# Fitting a minibinder to the greasy and charged faces of a DUF538 protein

How do you cover an oily surface that has charges mixed into it? This site, on a DUF538 domain-containing protein from Petrosaviidae, pairs loops rich in leucine and aromatic residues with a helix where arginine and lysine sit beside hydrophobic side chains. A binder has to shield the nonpolar parts from water without leaving the charges buried and unpaired.

The target sequence is: MASQTIESYREGAEIVRGDALCKKKSIELLEELNLPKGLFPLEDIEEFGYNRAVGFVWLVQKKKREHTFKKIKQVVSYAAEVTAFVEKGKLKKVMGVKVRELLLWLTVVEVFIEDATIGKITFKTSTGYPIAFMFLRSTLESKEREMQLRKRKIKEFLN

The starting design, a three-helix minibinder, is: NELNEIFLTEEQQEQLRIKFPSIVEKFKNEMKEGKENGDHEMAHDAFLDLLVLLIGAKNAGIDIEEIIKEFQ

The two are predicted to dock like this:
């Protein structure tokens, strides 16, 4: 389970505690990995750990939280324990993160930069069907327009 | 959010009840094709189309739970 995995990687890890320091360290790591600073919008963070030798990171917050990325109207759920293996531009074997896609919560397993020039970030889910987000360049109007076109497409089947 | 709704007339709901299985199969086949060919945008696009279809199907009284379980 997540707690067992965290315990197995404590040895040799940089471990900090306290909300302010944990936020600072998580942002510093995201910057090092060339990932968006706002990717982990956790609150009341109790512990941050990073085992650099194996590239394993964990964050422990007081309770599960949902966060809305307002620019793209995307809701993401973060468990009390969030873990991942990291590399430049990518999080792998992600645990504790789900994205809301219409009527579903989808488990996130990878996050990576698909095209840094347009700020396109892809969330790969356990279903195997990736969800693309453009944190750096997305607009709410683009997502709403795409949804309206899909609704029209569905209605055309019903003529 | 508010974009999760799809308004269908009674006639459209009736057509959806008739056509639902074939449209589901169409989108699922597109998802499979995209995944097998490494065309992740095609697979994701078909997946979103399927989800919009399921919203309309739910509003038309169609039981979508078995399909939903496939992605949970």
């Amino acid at each position: 389970m997540a707690s067992q995995t965290i315990e197995s990687y404590r040895e040799g890890a940089e471990i900090v505690r306290g909300d302010a320091l944990c936020k600072k360290k998580s942002i510093e790591l995201l910057e090092e990995l060339n990932l968006p600073k706002g990717l982990f919008p956790l609150e009341d963070i109790e512990e941050f750990g990073y085992n650099r030798a194996v590239g394993f990171v964990w964050l422990v917050q007081k309770k599960k939280r949902e966060h809305t990325f307002k620019k793209i109207k995307q809701v993401v759920s973060y468990a009390a324990e969030v873990t991942a293996f990291v590399e430049k531009g990518k999080l792998k074997k992600v645990m504790g993160v789900k994205v809301r896609e219409l009527l579903l919560w989808l488990t996130v397993v990878e996050v990576f930069i698909e095209d840094a020039t347009i700020g396109k970030i892809t969330f790969k889910t356990s279903t195997g069907y990736p969800i693309a987000f453009m944190f750096l360049r997305s607009t709410l109007e683009s997502k709403e327009r795409e949804m309206q076109l899909r609704k029209r497409k569905i209605k055309e089947f019903l003529n | 959010n508010e974009l999760n709704e799809i308004f269908l007339t009674e006639e459209q709901q009736e057509q959806l009840r008739i056509k639902f299985p074939s449209i589901v199969e169409k989108f699922k086949n597109e998802m499979k094709e995209g995944k097998e060919n490494g065309d992740h945008e095609m697979a994701h696009d078909a997946f979103l189309d399927l989800l919009v279809l399921l919203i309309g199907a739910k509003n038309a009284g169609i039981d979508i739970e078995e399909i939903i379980k496939e992605f949970q």

The binder has 72 residues, and every residue numbered higher than that belongs to the target. All structures and binding verdicts here come from computation, not measurement. Each mutant is compared with the template, the best design so far, and its mutations carry forward only if predicted binding improves.

## N4Y

What does an aromatic ring do in the binder's opening loop? N4Y replaces an asparagine that rests against the target's Leu102.

Predicted binding is unchanged. Tyr4 touches the same leucine, and the binder's Lys35 picks up Gly128. The larger side chain apparently finds little extra to cover.

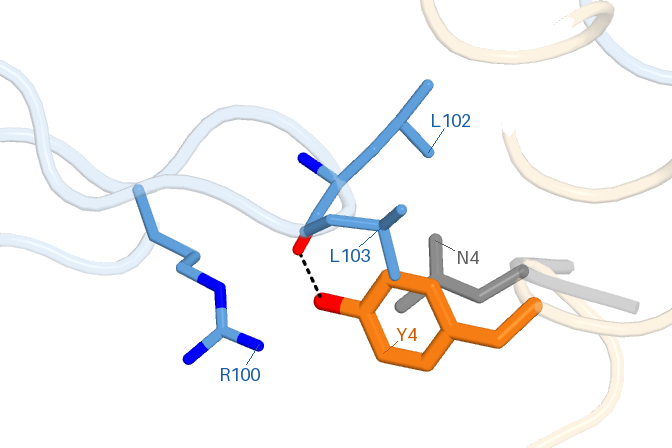
N4Y near Arg100, Leu102 and Leu103, with the old side chain in gray, the new one in orange and target residues in blue. Here and below, any dashes link polar atoms that lie close in one sampled model; the description keeps to bonds found in a majority of the models.

## L3F and L48Q

What if one leucine turns aromatic and another polar? L3F changes a loop residue beside the target's Glu144, and L48Q a second-helix residue against Glu101 and Arg150.

The mutant is expected to bind about as well as the template. Phe3 reaches Arg100, Leu102 and Leu103, while Gln48 keeps its neighbors and hydrogen-bonds to Glu101. New contacts do not necessarily add up to a gain.

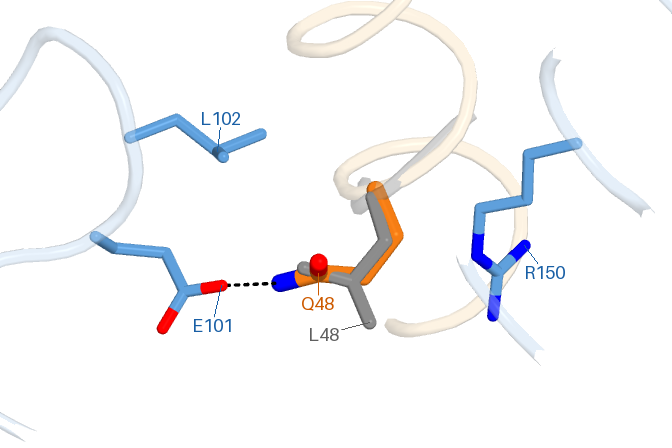
L48Q with the target's Glu101, Leu102 and Arg150.

## V52I

How does one more carbon fare in the second helix? V52I enlarges a valine nestled among the target's Met147, Arg150, Lys151 and Ile154.

Predicted binding stays level. Ile52 keeps Met147 and Ile154 but trades the basic residues for Leu102, which looks like an even exchange.

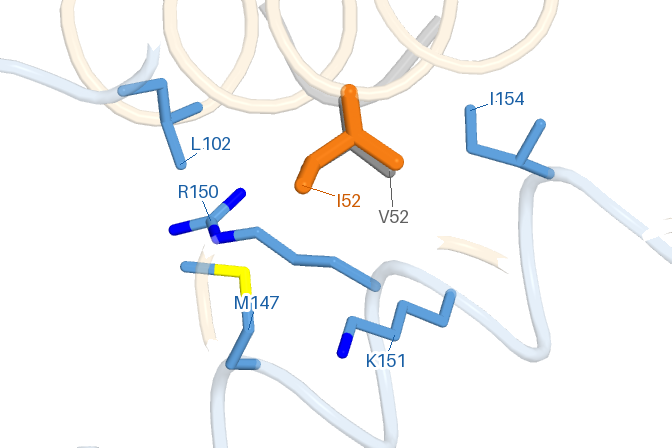
V52I among the target's Leu102, Met147, Arg150, Lys151 and Ile154.

## K19N and D49N

What happens when two charges become amides? K19N removes a first-helix lysine that hydrogen-bonds to the target backbone at Phe157 and Asn159. D49N neutralizes a second-helix aspartate salt-bridged to Arg150 and Lys153.

There is no real change in predicted binding. Asn19 makes no lasting contact, but Asn49 hydrogen-bonds to Arg150, and the binder's Glu5 gains a salt bridge with Lys151. These may offset the losses.

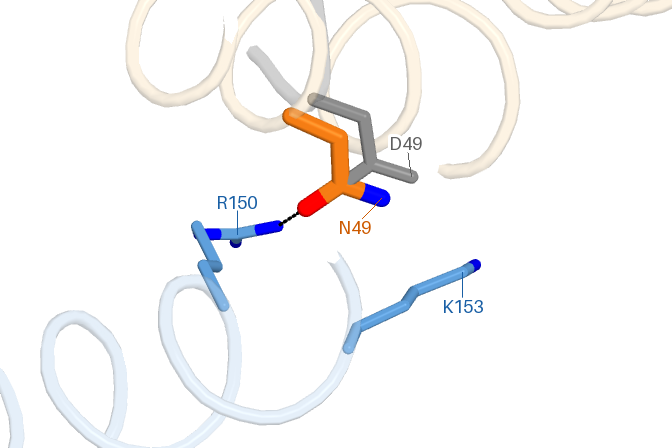
D49N beside the target's Arg150 and Lys153.

## L8M and L54R

How do longer side chains serve in place of two leucines? L8M alters a loop residue lying against the target's Lys155 and Leu158, and L54R a second-helix residue that only grazes Leu103.

Predicted binding is sharply reduced, and the model cannot place the binder reliably. Arginine may disturb the binder's own packing or sit poorly by the leucine loop, but methionine could share the blame.

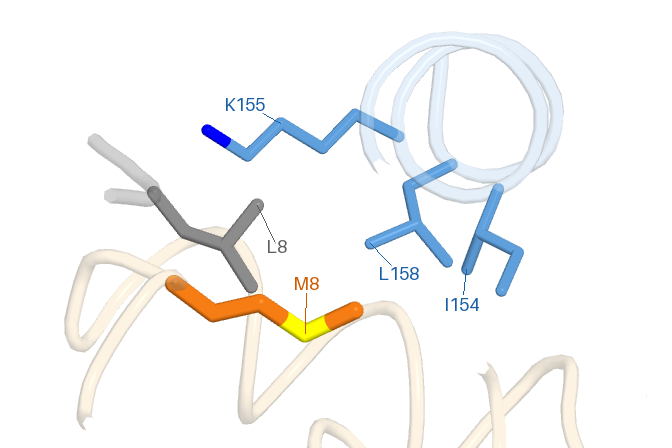
L8M with the target's Ile154, Lys155 and Leu158.

## N1Q

Does the very first residue matter? N1Q lengthens an asparagine with no persistent target contact.

Predicted binding holds steady. Gln1 is just as unengaged, as one might expect at a loose chain end, although the binder's Ile6 lets go of Lys155.

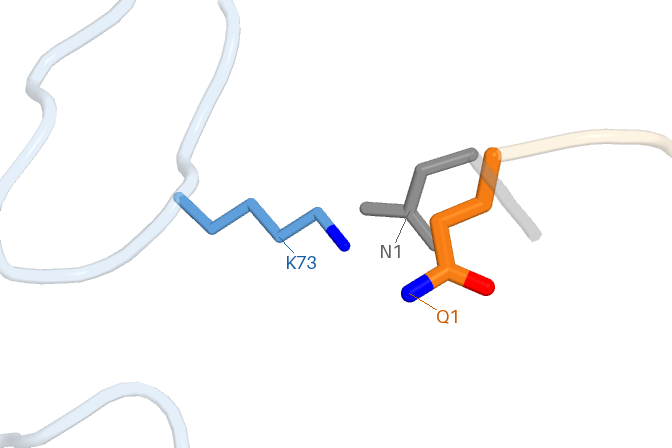
N1Q and the target's Lys73.

## Q15N and L53R

What about a shorter amide and a new positive charge? Q15N trims a first-helix glutamine touching the target's Leu158, and L53R replaces a second-helix leucine against Ile154.

This is expected to be a much weaker binder, with no dependable bound arrangement. Arg53 is the likelier culprit, since it would bring charge to a hydrophobic contact on an already positive helix, but it is not tested alone.

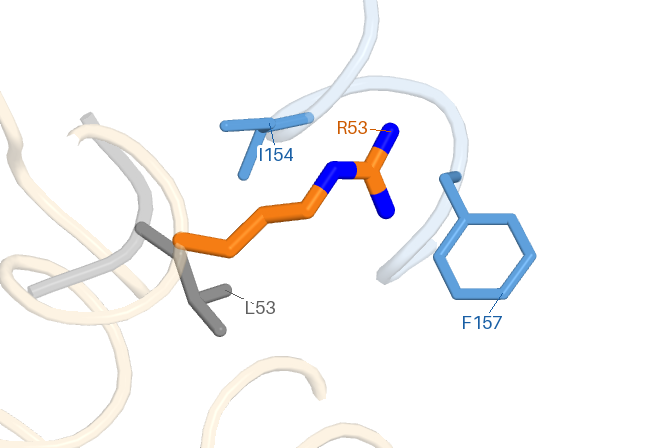
L53R near the target's Ile154 and Phe157.

## L8K and F71V

How do changes near both ends combine? L8K puts a charge where leucine meets the target's Lys155 and Leu158. F71V shrinks a third-helix ring that touches Thr127.

Predicted binding is reduced, and the binder's position becomes uncertain. Lys8 may be repelled by Lys155, and Val71 may be too short to reach its partner. Either could explain the drop.

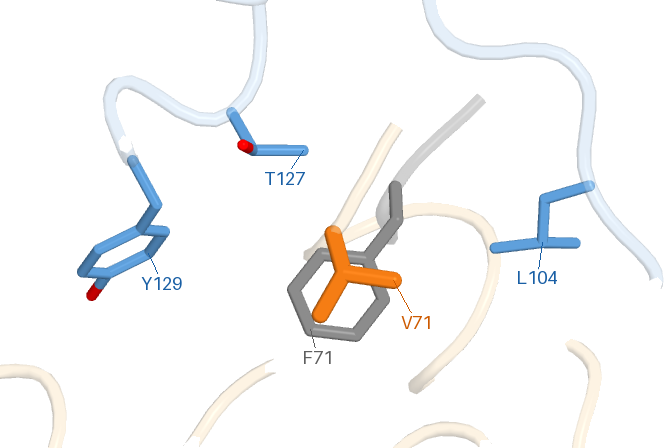
F71V with the target's Leu104, Thr127 and Tyr129.

## Q15R and H44E

What comes of adding opposite charges on separate helices? Q15R changes the glutamine beside the target's Leu158, and H44E a second-helix histidine against Ile131.

The pair leaves predicted binding where it was. Arg15 keeps the Leu158 contact and hydrogen-bonds to its backbone. Glu44 disengages, while the binder's Phe47 takes up Ile131, so gains and losses may cancel.

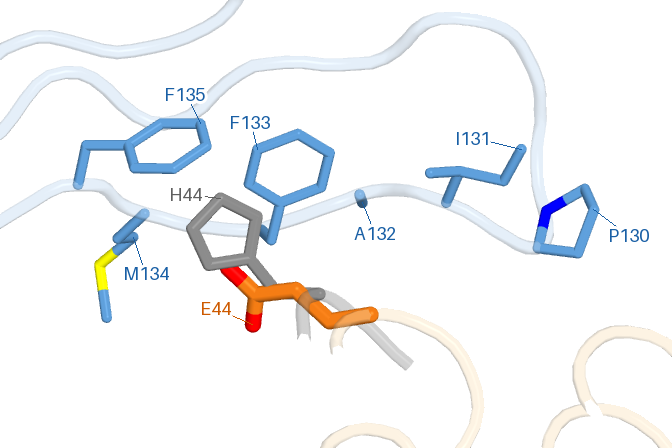
H44E alongside the target stretch from Pro130 to Phe135.

## K19Q and D49V

What if positions 19 and 49 lose their charges another way? K19Q replaces the lysine bonded to the backbone of Phe157 and Asn159, and D49V the aspartate paired with Arg150 and Lys153.

Predicted binding falls steeply, and no trustworthy complex emerges. The earlier asparagine pair was tolerated, which suggests that position 49 needs a polar group, if not a charge. Valine cannot hydrogen-bond to Arg150 through its side chain, though an effect of Gln19 remains possible.

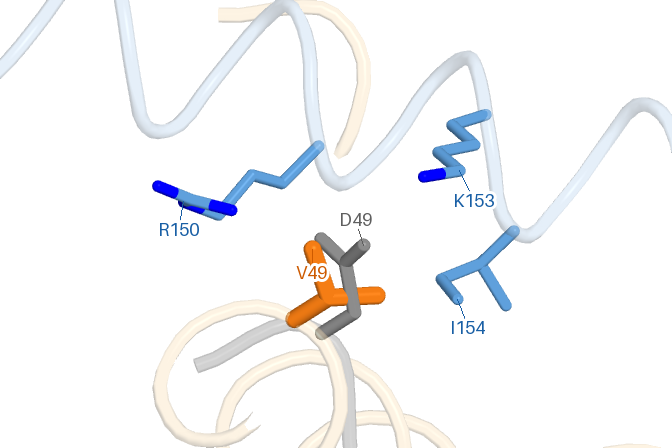
D49V laid onto the earlier design's pose, with the target's Arg150, Lys153 and Ile154.

## I55V

What does removing one carbon do? I55V shortens a second-helix isoleucine pressed against the target's Leu102 and Leu103.

Predicted binding is improved, and this mutant becomes the template. Val55 touches the same leucines, while the binder's Lys19 loses its bond to Asn159. The contacts do not explain the gain, but perhaps the smaller side chain fits more comfortably against the loop.

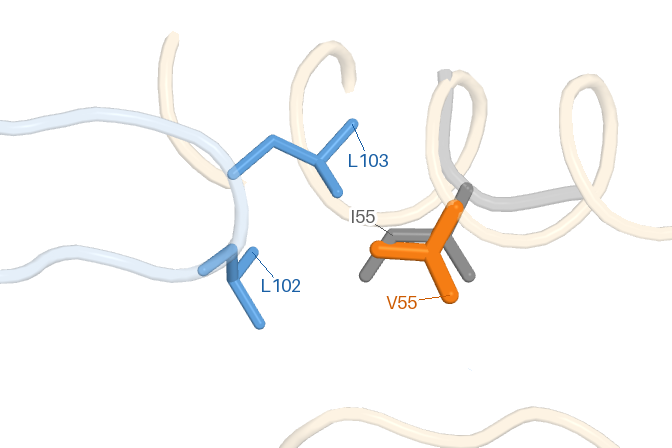
I55V against the target's Leu102 and Leu103.

## L8K and D45S

How does lysine at position 8 behave with a different partner? L8K again replaces the leucine by Lys155 and Leu158. D45S removes a second-helix aspartate that salt-bridges and hydrogen-bonds to the target's Arg150 but lies near the like-charged Glu146.

The mutant is expected to be a weaker binder. Ser45 still hydrogen-bonds to Arg150, without the salt bridge. Lys8 comes away from the target, and the binder's Glu5 and Phe7 lose backbone hydrogen bonds to Lys151 and Lys155. Both L8K mutants lose ground, which casts suspicion on the lysine without isolating it.

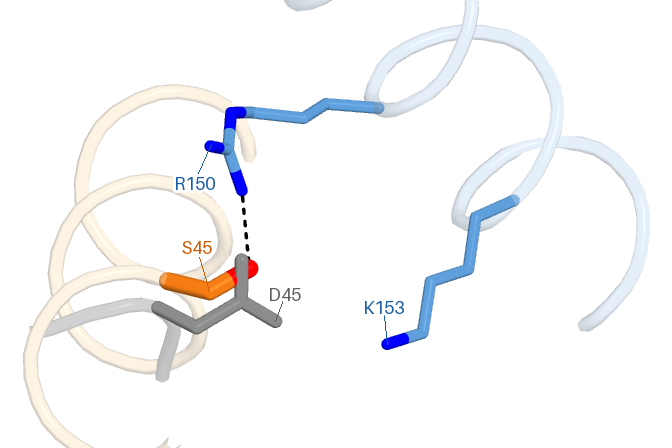
D45S with the target's Arg150 and Lys153.

## H44Q and L48Q

What do two glutamines a helical turn apart do? H44Q replaces the histidine now touching the target's Ile131 and Phe133, and L48Q the leucine against Glu101 and Arg150.

The result is expected to be a stronger binder, and both mutations join Val55 in the template. Gln44 shifts to Pro130, while Gln48 stays against Arg150 and hydrogen-bonds to Glu101. An amide plausibly suits these charged neighbors, yet L48Q brought no net gain alongside L3F, so the credit belongs to the pair in this background.

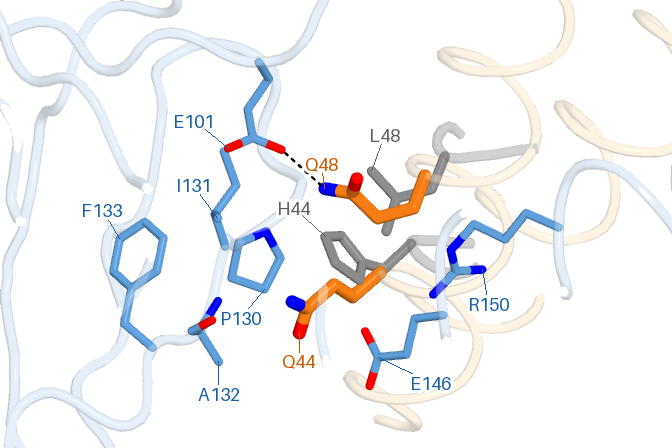
H44Q and L48Q with the target's Glu101, Pro130 to Phe133, Glu146 and Arg150.

## F27Y and Q48V

What if one site gains a polar group while another loses one? F27Y adds a hydroxyl to a first-helix ring touching the target's Phe157. Q48V replaces the glutamine that bonds to Glu101 and leans on Arg150.

Predicted binding is greatly reduced. Tyr27 touches Ile154 instead of Phe157, and Val48 keeps Arg150 but loses Glu101. That missing hydrogen bond is probably not the whole story, since leucine lacked it too. Valine's short, branched shape or the displaced ring may matter more.

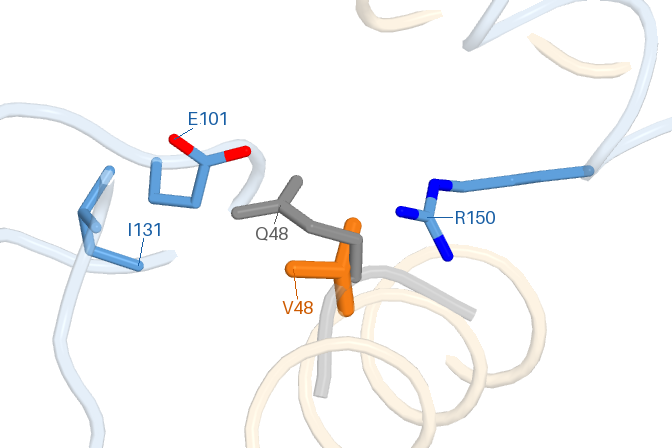
Q48V with the target's Glu101, Ile131 and Arg150.

## F71L and Q72E

How does the binder's tail respond to a smaller hydrophobe and an acid? F71L replaces the ring against the target's Leu104 and Thr127, and Q72E the terminal glutamine against Leu104.

Predicted binding improves, so both mutations enter the template. Both residues keep Leu104 and form backbone-to-backbone hydrogen bonds with Gly128. Leu71 also meets Tyr129, and Glu72 bonds to the backbone of Trp105. The tail seems to settle between two target loops, though the mutations' separate contributions are unknown.

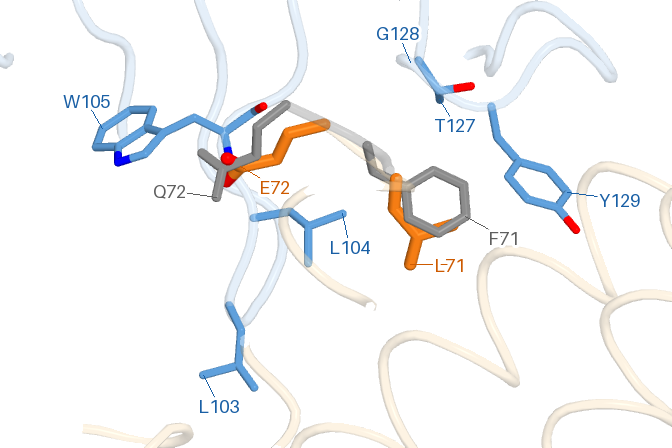
F71L and Q72E with the target's Leu103 to Trp105 and Thr127 to Tyr129.

## K58R and I68V

What do conservative swaps around the leucine loop achieve? K58R changes a second-helix lysine touching the target's Leu103, and I68V a third-helix isoleucine touching Leu103 and Leu104.

Predicted binding is essentially the same. Arg58 keeps Leu103, while Val68 retains only Leu104, suggesting that its lost contact is dispensable.

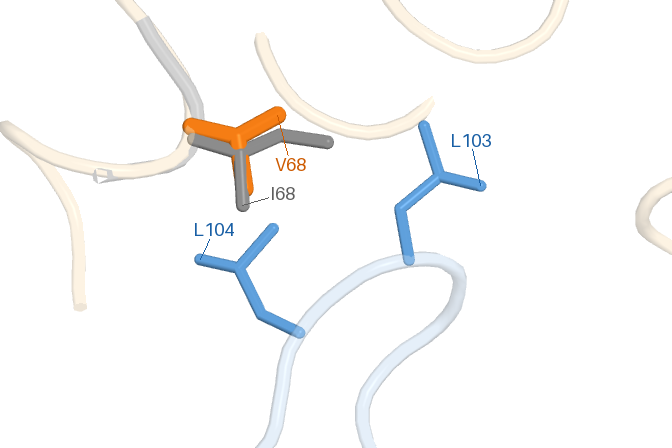
I68V beside the target's Leu103 and Leu104.

## K58R

What does the arginine do alone? K58R again replaces the lysine resting on the target's Leu103.

Predicted binding is unchanged. Arg58 makes the same contact, probably because either residue can lay its carbon chain against a leucine.

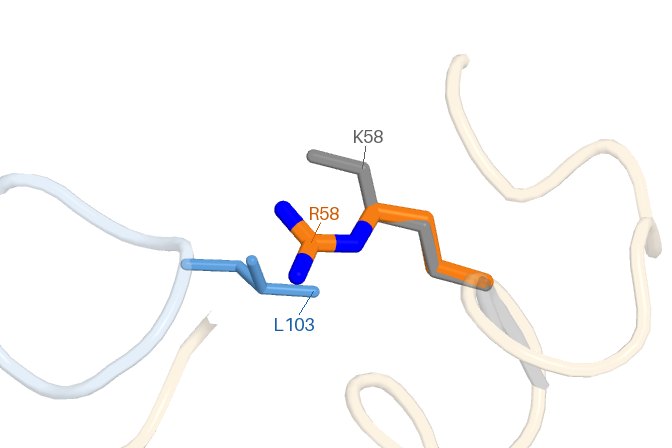
K58R next to the target's Leu103.

## F47N

How does a small amide compare with a ring? F47N replaces a second-helix phenylalanine surrounded by the target's Leu106, Thr127 and Met134.

This mutant is expected to be a far weaker binder, and its placement is no longer reliable. As the only change, F47N carries the blame. Asparagine presumably leaves a gap and puts a polar group in largely greasy surroundings.

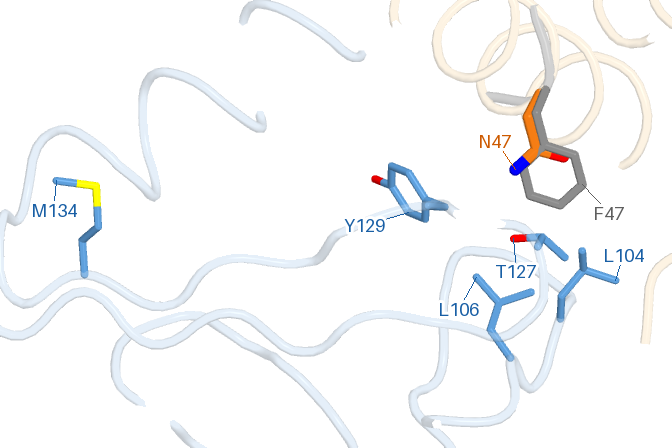
F47N with the target's Leu104, Leu106, Thr127, Tyr129 and Met134.

## V52I and K58R

What happens when two familiar mutations meet? V52I enlarges the valine now among the target's Leu102, Met147, Arg150 and Lys151, and K58R changes the lysine on Leu103.

Predicted binding drops dramatically. Ile52 adds Ile154, Arg58 only brushes Leu103, and the binder's opening loop rearranges, with Leu3 leaving Leu102 and Leu103. K58R alone was neutral on this template, which points to Ile52 or the combination. The remodeled interface may have less room for isoleucine than the starting one did.

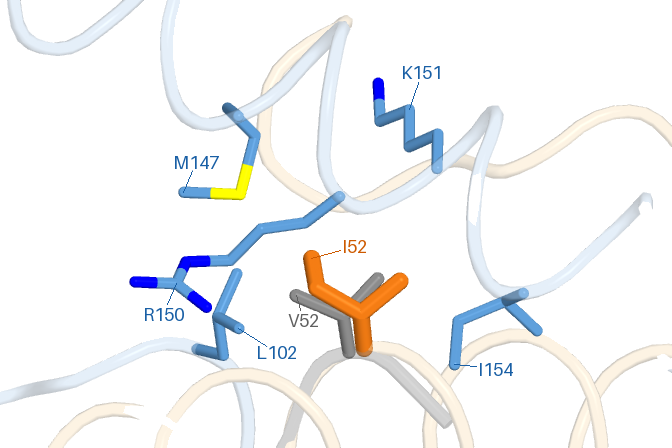
V52I with the target's Leu102, Met147, Arg150, Lys151 and Ile154.

## What this target wants

The best design carries H44Q, L48Q, I55V, F71L and Q72E. It has a confidently modeled interface and is predicted to bind far better than the starting design.

Its sequence is: NELNEIFLTEEQQEQLRIKFPSIVEKFKNEMKEGKENGDHEMAQDAFQDLLVLLVGAKNAGIDIEEIIKELE

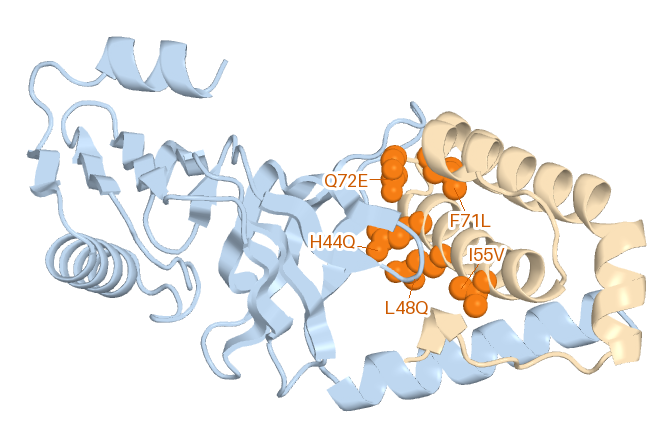
The final complex, with the target in pale blue, the binder in pale orange and side chains that differ from the start as orange spheres.

The predictions favor hydrophobic side chains of the right size along the binder's second helix. Phe47 covers Leu106 and Met134, while compact valines at 52 and 55 fit by the target's leucine loop. Leu8, Phe27 and Leu53 cover the hydrophobic face formed by Ile154, Phe157 and Leu158, although the evidence for keeping them comes from double mutants.

Around the target's Arg150 and Lys153, the models favor polar partners: aspartate at 45, aspartate or asparagine at 49, and glutamine at 48, paired with Gln44 reaching toward Phe135. At the tail, Leu71 and Glu72 together offer hydrogen bonds to the target's exposed backbone.

The clearest thing to avoid is a small polar residue at 47. The predictions also warn, less directly, against positive charges at 8, 53 and 54, valine at 48 or 49, and extra bulk at 52 once the surrounding interface has changed.